# Mutating a minibinder against a squalene cyclase domain protein

A tryptophan sits in a loop at the edge of this site, beside helices bearing leucines and charged side chains. The target is a squalene cyclase N-terminal domain-containing protein from a marine sediment metagenome, possibly just one domain of it.

Target sequence: MKALLDLLTERQRQSGMWSADHDDGHTSQDWDRFIRCRLDEFYSDNPGGGTTPERRRRELMIHIAALALAALEADDRGGLAMRT

Starting binder, 64 residues: QDPDQRAVQDAVALLRFLPQEDAERIRARLTERLGIPPEEIAKATDPEEARRYYRAFVEVLREM

This is the structural model for those sequences.
Amino acid sequence: MKALLDLLTERQRQSGMWSADHDDGHTSQDWDRFIRCRLDEFYSDNPGGGTTPERRRRELMIHIAALALAALEADDRGGLAMRT
Amino acid sequence: QDPDQRAVQDAVALLRFLPQEDAERIRARLTERLGIPPEEIAKATDPEEARRYYRAFVEVLREM
Repeated sequence: MKALLDLLTERQRQSGMWSADHDDGHTSQDWDRFIRCRLDEFYSDNPGGGTTPERRRRELMIHIAALALAALEADDRGGLAMRT
Repeated sequence: QDPDQRAVQDAVALLRFLPQEDAERIRARLTERLGIPPEEIAKATDPEEARRYYRAFVEVLREM
């Protein structure tokens, strides 16, 4: 269950930065943009010391999964996440 | 919204996206540990209660 623990840890970090009300206001296009932004950062950043390509990719996957979960939770609350 | 309540809501929401077998195992262990189902866990309004529920969720995941 390590993947699930990593996912919950990232969700807590994101929740410290953005409120549920803020998340509820994001449309599907906004969530797509957030995910695309993470992908762009991954491919454009020069990795620093102390990490490997595999670890960097795992972190990317965790961040994307946490964004997807946030979008689904916002949808469950009745927000705009599934509107185009 | 209370950060502790949101954390437990995030944890319970995760169950909807797991394979049914995994979600059922987690639900069973949470119910055994807390005496209430995950759907009631997500409704916690008291921050101390929410923190206790979240910790129990994390402990269940670590055991699996």

Nothing here is measured: all structures and binding effects are computational predictions. Each step mutates the binder's running best, initially the starting design, which meets the target mainly through helices 1 and 4.

## Step 1

Does p.Gln1Met/p.Arg6Leu/p.Asp10Asn/p.Val12Ala weaken the predicted interaction?

Prediction: Yes, it weakens it. In binder helix 1, Arg6 forms a salt bridge with target Asp23 and hydrogen bonds to target Ser15 and the Trp18 backbone, while Asp10 pairs with target Arg11. Neutral replacements cannot form those salt bridges, a plausible cost. Binder Gln1 and Val12 have little or no contact to lose. The variant has no reliable placement, so its new contacts are unknown.

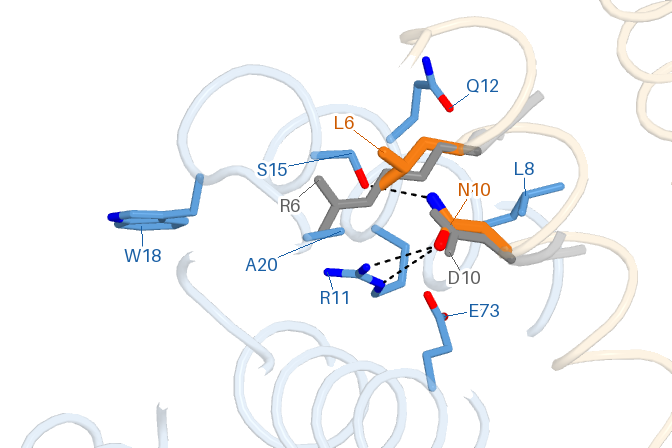
Binder p.Arg6Leu/p.Asp10Asn near target Arg11, Ser15 and Trp18, with old side chains gray, new ones orange and target residues blue. Dashes in these pictures mark polar contacts in a single prediction; the text goes by what most predictions agree on, which may be fewer bonds.

## Step 2

If you try p.Arg6Leu/p.Arg16Ser/p.Ala23Leu/p.Tyr54Gln, what do you anticipate for modelled binding?

Prediction: A steep decline, with no dependable pose. Besides Arg6, the binder gives up Arg16, which pairs with target Asp76, and the helix 4 ring of Tyr54, which rests on and hydrogen bonds to target Gln12. Serine is too short and uncharged to replace that arginine. Binder Ala23 lies off the interface.

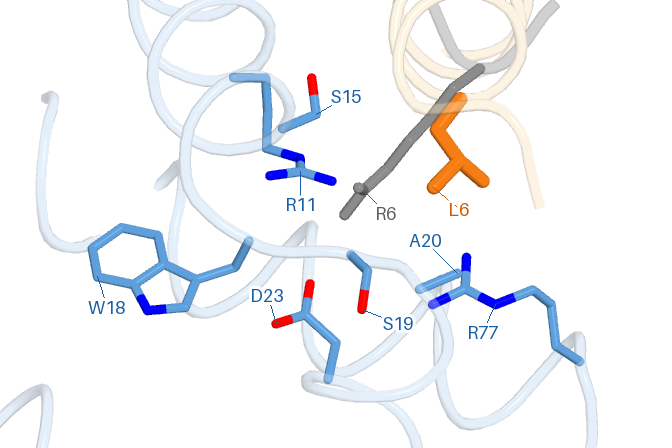
Binder p.Arg6Leu near target Ser15, Trp18 and Asp23.

## Step 3

Is p.Arg6Leu/p.Ala13Ile/p.Leu18Met/p.Asp22Val a good or bad idea for predicted binding?

Prediction: Bad idea; binding drops and the placement is uncertain. Leucine again removes the binder's polar bonds at position 6. Binder Ala13 lies against target Glu73, where isoleucine may crowd, and Leu18 touches target Leu4, where methionine is oily but more flexible. Binder Asp22 has no steady partner.

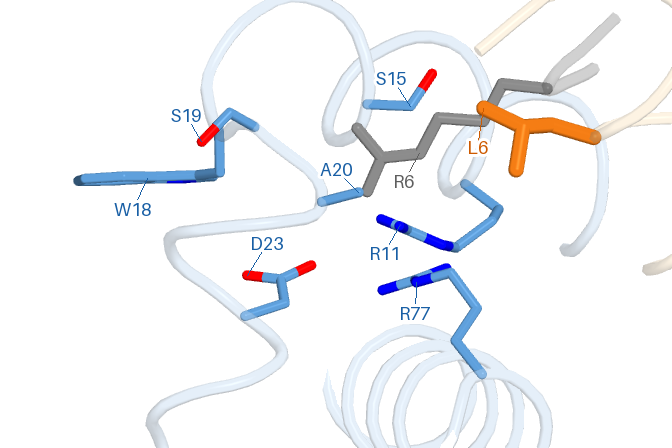
Binder p.Arg6Leu beside target Arg11, Ala20 and Asp23.

## Step 4

Is predicted binding preserved, improved or reduced following p.Arg6Lys/p.Phe17Val/p.Tyr54Trp/p.Leu61Ala?

Prediction: Reduced, without a trustworthy pose. Lysine keeps the charge but lacks arginine's branched hydrogen-bonding tip. The binder also shrinks Phe17, which covers target Leu69 and Leu72, and Leu61, which covers target Met1, Leu4 and Leu5, while enlarging the ring by target Gln12. Lost hydrophobic contact could matter as much as the lysine.

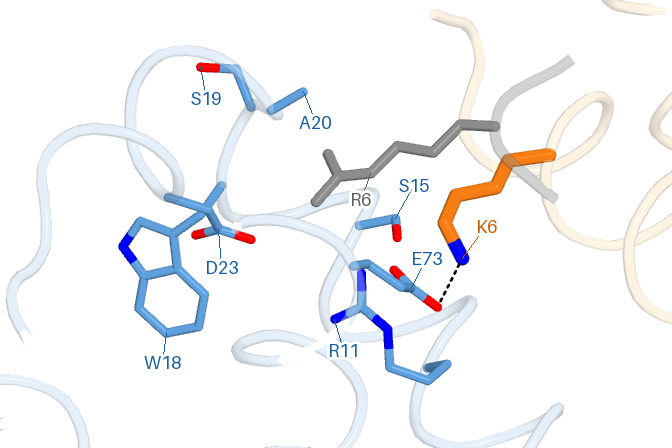
Binder p.Arg6Lys near target Ser15, Trp18 and Asp23.

## Step 5

Does p.Arg16Lys/p.Phe57Trp/p.Leu61Ile/p.Met64Ile improve modelled binding?

Prediction: No, it is a large regression, and docking becomes unreliable. Each swap looks conservative, and lysine could in principle still pair with target Asp76. But binder Phe57 meets target Leu8, and binder Leu61 and Met64 meet target Met1. A larger ring and isoleucines branching near the backbone may fit this surface poorly despite being hydrophobic.

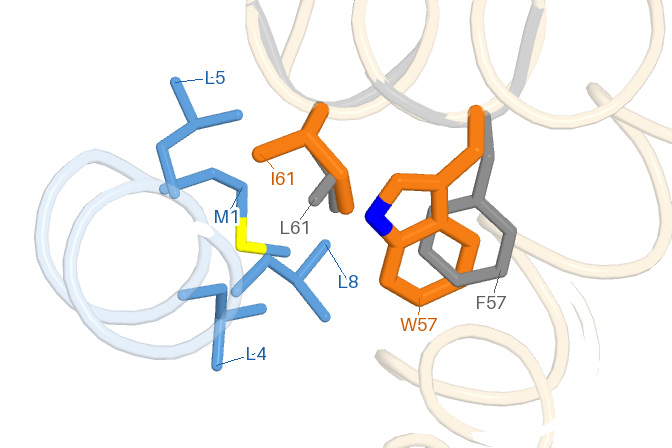
Binder p.Phe57Trp/p.Leu61Ile, overlaid on the earlier pose, near target Met1, Leu4, Leu5 and Leu8.

## Step 6

Where does p.Arg6Leu/p.Phe17Val/p.Leu18Phe/p.Leu61Ala stand relative to the running best in predicted binding?

Prediction: Far behind, with no settled arrangement. The binder loses Arg6's polar bonds and trims both Phe17 and Leu61, probably uncovering leucines on two target helices. A larger phenylalanine in the binder loop, facing target Leu4, does not rescue the combination.

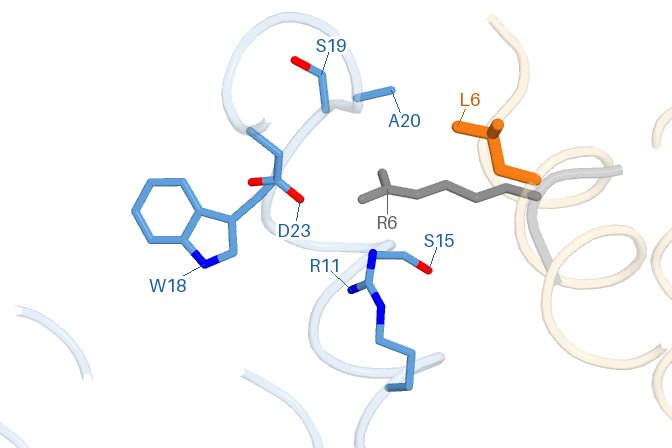
Binder p.Arg6Leu near target Ser15, Ser19 and Asp23.

## Step 7

Does p.Gln1Val/p.Arg6Phe/p.Phe57Trp/p.Leu61Ile weaken the computed interaction?

Prediction: Yes, severely, leaving the pose in doubt. Phenylalanine is flat like arginine's tip but cannot bond to target Ser15 or Asp23 as it does. The helix 4 pair from step 5 again reshapes the face against target Leu4, Leu5 and Leu8. Binder Gln1 only grazes target Ala20, making it a less likely cause.

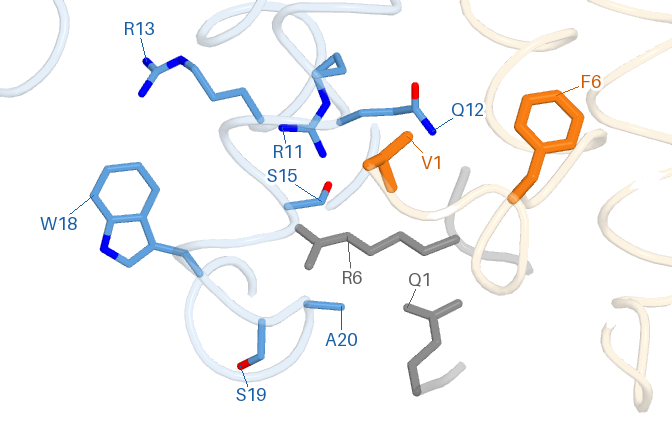
Binder p.Gln1Val/p.Arg6Phe, overlaid on the earlier pose, near target Ser15, Trp18 and Ala20.

## Step 8

What do you anticipate for modelled binding with p.Arg6Asp/p.Ala13Pro/p.Leu14Val/p.Arg16Met?

Prediction: A large decline, with no credible placement. Aspartate would suit nearby target Arg11 and Arg77 but repel Asp23. Methionine forfeits the salt bridge to target Asp76, and proline may kink binder helix 1 opposite target Glu73. Valine shortens the side chain facing target Leu4, Leu7 and Leu8, though its own effect is hidden here.

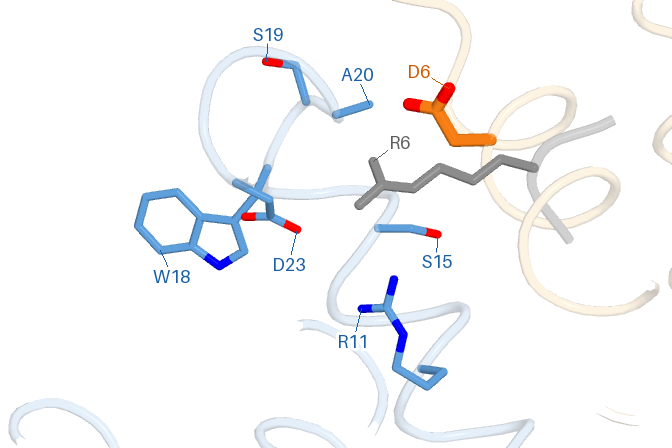
Binder p.Arg6Asp near target Arg11 and Asp23.

## Step 9

For predicted binding, is p.Arg6His/p.Leu18Lys/p.Val58Ile a good idea or a bad one?

Prediction: Bad idea; binding drops sharply and no clear pose emerges. Histidine is shorter than arginine and mostly neutral, so it is unlikely to bridge to target Asp23. Lysine brings a charge to oily target Leu4. Isoleucine, in binder helix 4 against target Leu5, is chemically the mildest change.

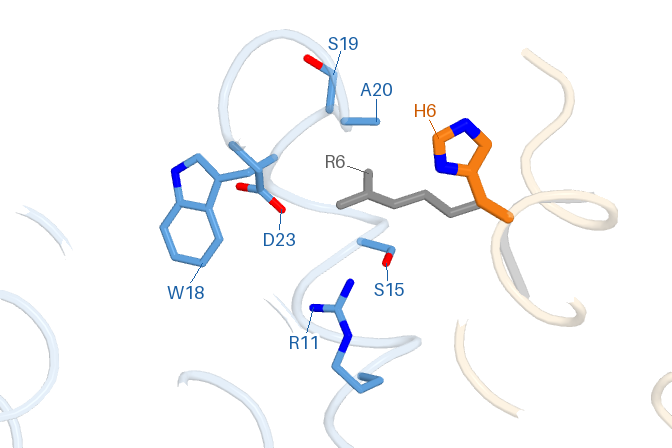
Binder p.Arg6His, overlaid on the earlier pose, near target Ser15, Trp18 and Asp23.

## Step 10

Following p.Gln1Asn/p.Asp10Trp/p.Ala13Ile/p.Phe17Gly, is modelled binding preserved, improved or reduced?

Prediction: Greatly reduced, and the binder cannot be placed with confidence. Tryptophan removes the salt bridge to target Arg11 and, with isoleucine, adds bulk near target Glu73. Glycine strips away the ring covering target Leu69 and Leu72 and may loosen binder helix 1. The asparagine is peripheral.

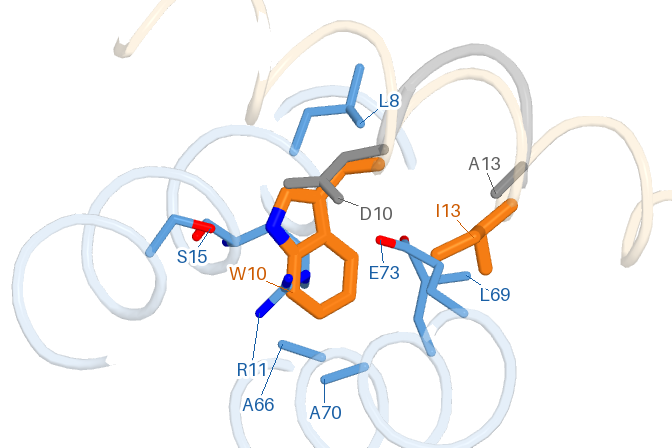
Binder p.Asp10Trp/p.Ala13Ile, overlaid on the earlier pose, near target Arg11, Leu69 and Glu73.

## Step 11

Does p.Leu14Val/p.Val58Leu/p.Arg62Glu represent an improvement in predicted binding?

Prediction: Yes, an improvement, and it becomes the running best. Binder Val14 still meets target Leu4, Leu7 and Leu8, so valine alone is unlikely to explain step 8. Binder Leu58 and Glu62 both keep contact with target Leu5, and binder Leu18 now reaches target Met1. Meanwhile, binder Asp10 and Tyr54 lose their hydrogen bonds to target Ser15 and Gln12, and Phe57 leaves target Leu8.

Shrinking one hydrophobic side chain while lengthening another may seat the helices better, and leucine favors a helix more than valine does. No single mutation can be credited.

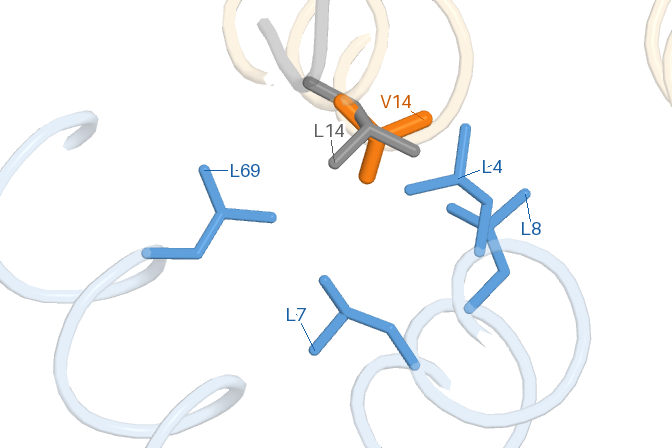
Binder p.Leu14Val near target Leu4, Leu7, Leu8 and Leu69.

## Step 12

Where does p.Arg6Phe/p.Arg16Glu/p.Tyr54Leu stand against the running best in computed binding?

Prediction: Far behind, with its position unresolved. Both binder arginines lose their pairing with target aspartates, and glutamate would repel target Asp76. Leucine also replaces the broad ring resting on target Gln12. The lost charge matching is a likely cause.

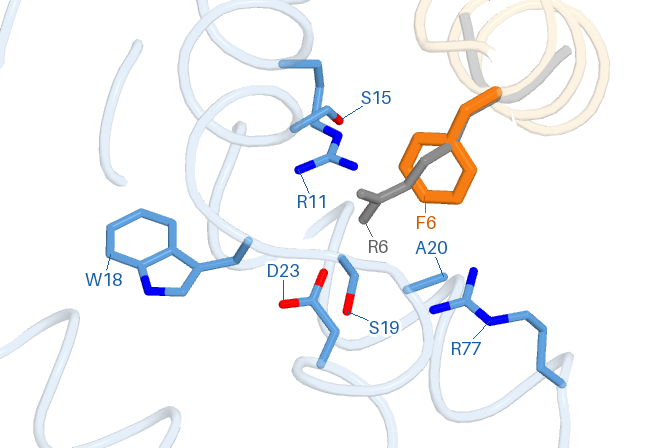
Binder p.Arg6Phe, overlaid on the earlier pose, near target Trp18, Ser19 and Asp23.

## Step 13

Does p.Ala7Arg/p.Asp10Ser/p.Arg16Leu/p.Met64Ile weaken the predicted interaction?

Prediction: Yes, greatly, and no firm pose results. Binder Ala7 just brushes target Gln12; arginine there adds bulk and positive charge near target Arg11, while serine removes that residue's acidic partner. Leucine cannot pair with target Asp76, and isoleucine shortens the binder's reach toward target Met1.

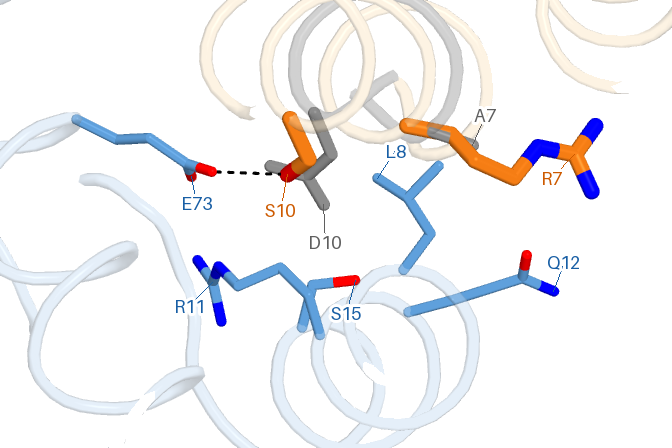
Binder p.Ala7Arg/p.Asp10Ser near target Arg11, Gln12 and Glu73.

## Step 14

If you try p.Val14Met/p.Phe17Ile/p.Leu18Met/p.Glu62Met, what do you expect for modelled binding?

Prediction: A steep decline, with docking uncertain. All the new side chains are hydrophobic and face target leucines, yet that is not enough. Binder Phe17, now against target Leu7 and Leu69, loses its ring, and flexible methionines replace side chains meeting target Leu4, Leu5 and Leu8. Shape probably matters as well as oiliness.

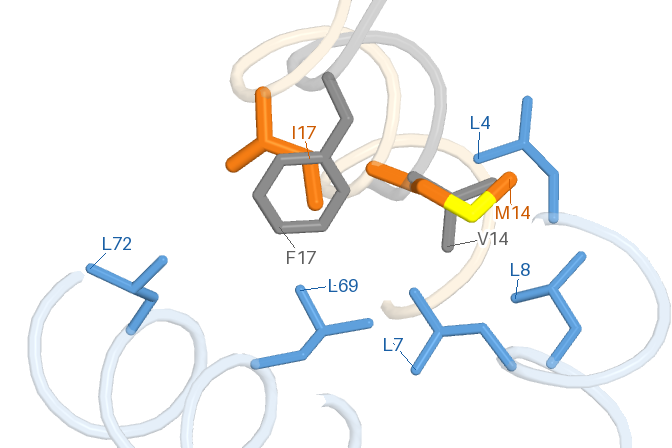
Binder p.Val14Met/p.Phe17Ile near target Leu4, Leu7, Leu69 and Leu72.

## Step 15

Is p.Asp10Ser/p.Val14Ala/p.Phe17Ile/p.Leu58Pro a good or bad idea for computed binding?

Prediction: Bad idea; binding drops sharply. Binder Ser10 still touches target Arg11 but trades the salt bridge for a hydrogen bond to target Glu73. Binder Ala14 leaves target Leu4, Leu7 and Leu8 for Leu69, Ile17 only skims target Leu7, and Pro58 loses target Leu5 and may distort helix 4.

Binder Ala13 and Met64 also lose their contacts. New hydrogen bonds, from binder Arg6 to target Ser15 and binder Gln9 to target Arg77, apparently cannot offset the thinner hydrophobic packing and lost charge pair.

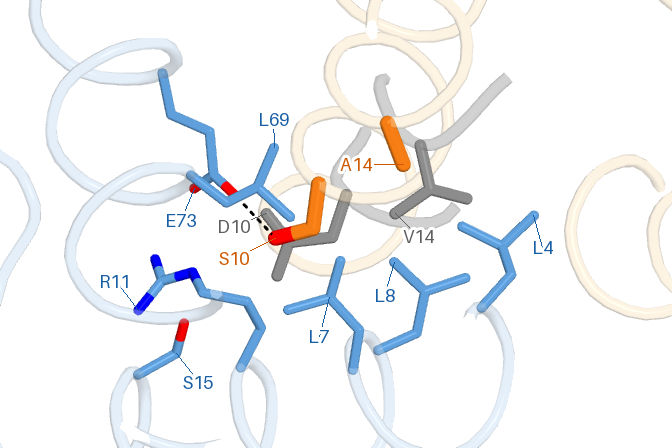
Binder p.Asp10Ser/p.Val14Ala near target Leu8, Arg11, Leu69 and Glu73.

## Step 16

Is predicted binding preserved, improved or reduced following p.Ala7Pro/p.Tyr54Lys/p.Leu58Met/p.Leu61Glu?

Prediction: Greatly reduced, with no convincing pose. Glutamate puts a charge against target Met1, Leu4 and Leu5, where burying it should be costly. Proline may disturb binder helix 1, lysine removes the ring beside target Gln12, and methionine alters the fit against target Leu5.

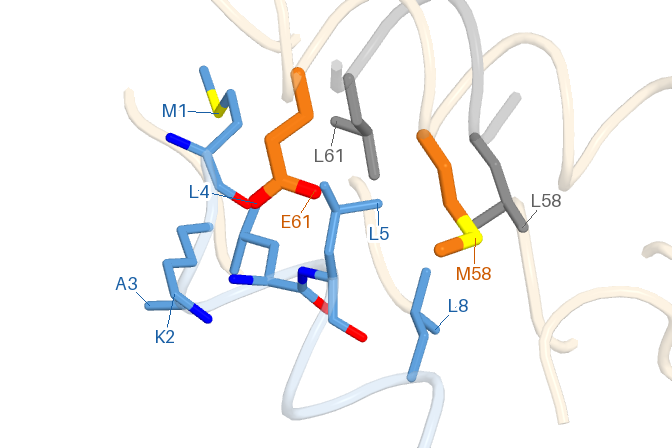
Binder p.Leu58Met/p.Leu61Glu, overlaid on the earlier pose, near target Met1, Leu4 and Leu5.

## Step 17

Does p.Gln9Met/p.Asp10Pro/p.Arg16Gln/p.Leu61Arg improve modelled binding?

Prediction: No, it is a large regression, and the placement is unreliable. Proline and glutamine remove the salt bridges to target Arg11 and Asp76, and proline also strains binder helix 1. Arginine, like glutamate before it, brings charge to the oily patch around target Leu4. Binder Gln9 has only a glancing contact with target Glu73 to lose.

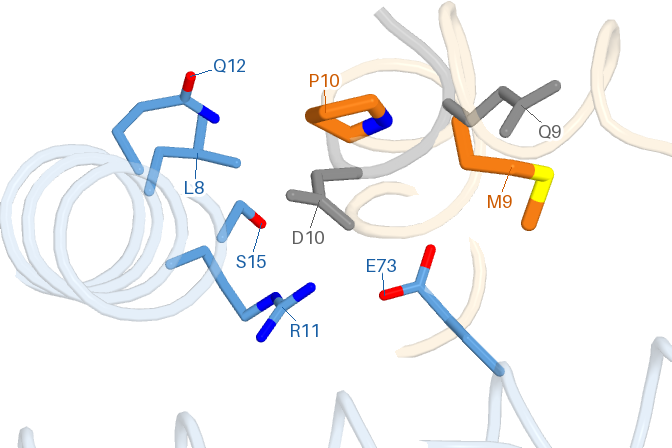
Binder p.Gln9Met/p.Asp10Pro, overlaid on the earlier pose, near target Arg11, Gln12 and Glu73.

## Step 18

Where does p.Asp2Ser/p.Pro19Ser/p.Thr31Lys/p.Ile41Met stand relative to the running best in predicted binding?

Prediction: Ahead, so these mutations are carried forward. Binder positions 2 and 19 lie in loops, 31 in helix 2 and 41 in helix 3, and none holds a steady target contact before or after. Binder Arg6 even loses touch with target Ser19, and binder Leu18 with target Met1. The contacts do not explain the gain, which may arise in the binder's own fold.

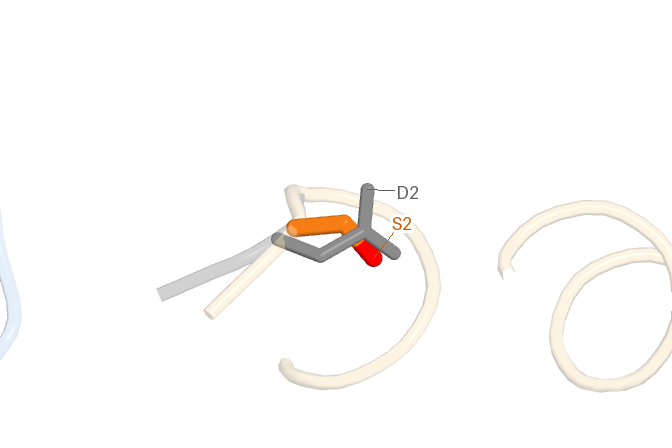
Binder p.Asp2Ser, with no target residue close enough to draw.

## Step 19

Does p.Gln1Met/p.Arg25Glu/p.Ile36Val/p.Pro37Ala weaken the computed interaction?

Prediction: No, the interaction tightens, and the mutations are kept. The binder's new Met1 brushes target Ala20, as glutamine did, and also target Arg77. Binder Glu25 in helix 2 and Val36 and Ala37 in a loop stay off the interface. So faint a contact hardly explains the gain, and the same methionine appears in the weaker variant of step 1.

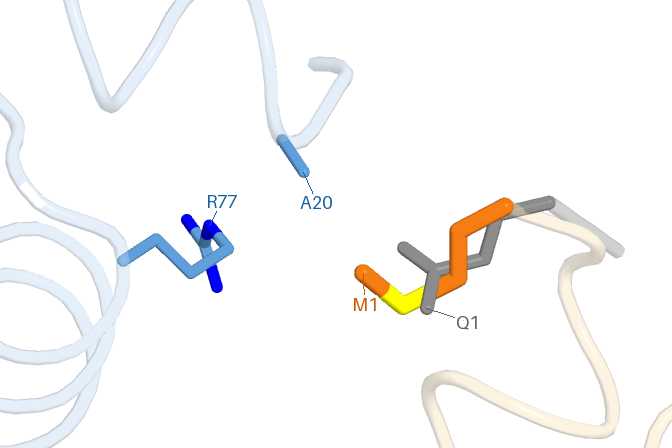
Binder p.Gln1Met near target Ala20 and Arg77.

## What this target wants from a binder

The best design combines steps 11, 18 and 19. Its predicted binding is far better than the start's, and its modelled interface is confident.

Final sequence: MSPDQRAVQDAVAVLRFLSQEDAEEIRARLKERLGVAPEEMAKATDPEEARRYYRAFLEVLEEM

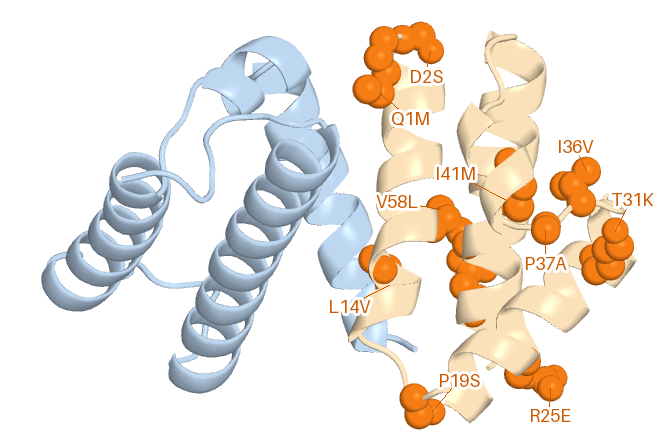
The whole final complex, target pale blue and binder pale orange, with side chains that differ from the start as orange spheres.

The predictions favor matched charges along binder helix 1: Arg6 for target Asp23 and the Trp18 backbone, Asp10 for target Arg11, and Arg16 for target Asp76. Every variant replacing one of these fares worse, though always alongside other mutations.

They also favor well-fitted hydrophobic side chains. In the final model, binder Leu61 covers target Met1, Leu4 and Leu5, supported by binder Leu18, Leu58 and Met64. Binder Phe17 meets target Leu72, Tyr54 rests on target Gln12, and the small Ala11 and Ala13 fit against target Leu8 and Glu73. Binder Glu62 and Asp22 touch target Leu5 and Met1, presumably at the patch's rim. Valine is accepted at binder position 14, although it is not among the final model's steady contacts.

The predictions disfavor combinations that put proline in the contacting helices, shrink binder Phe17, add bulk at Ala13, or place charge at Leu18 or Leu61. Once the interface is matched, they leave room for gains from mutations away from it.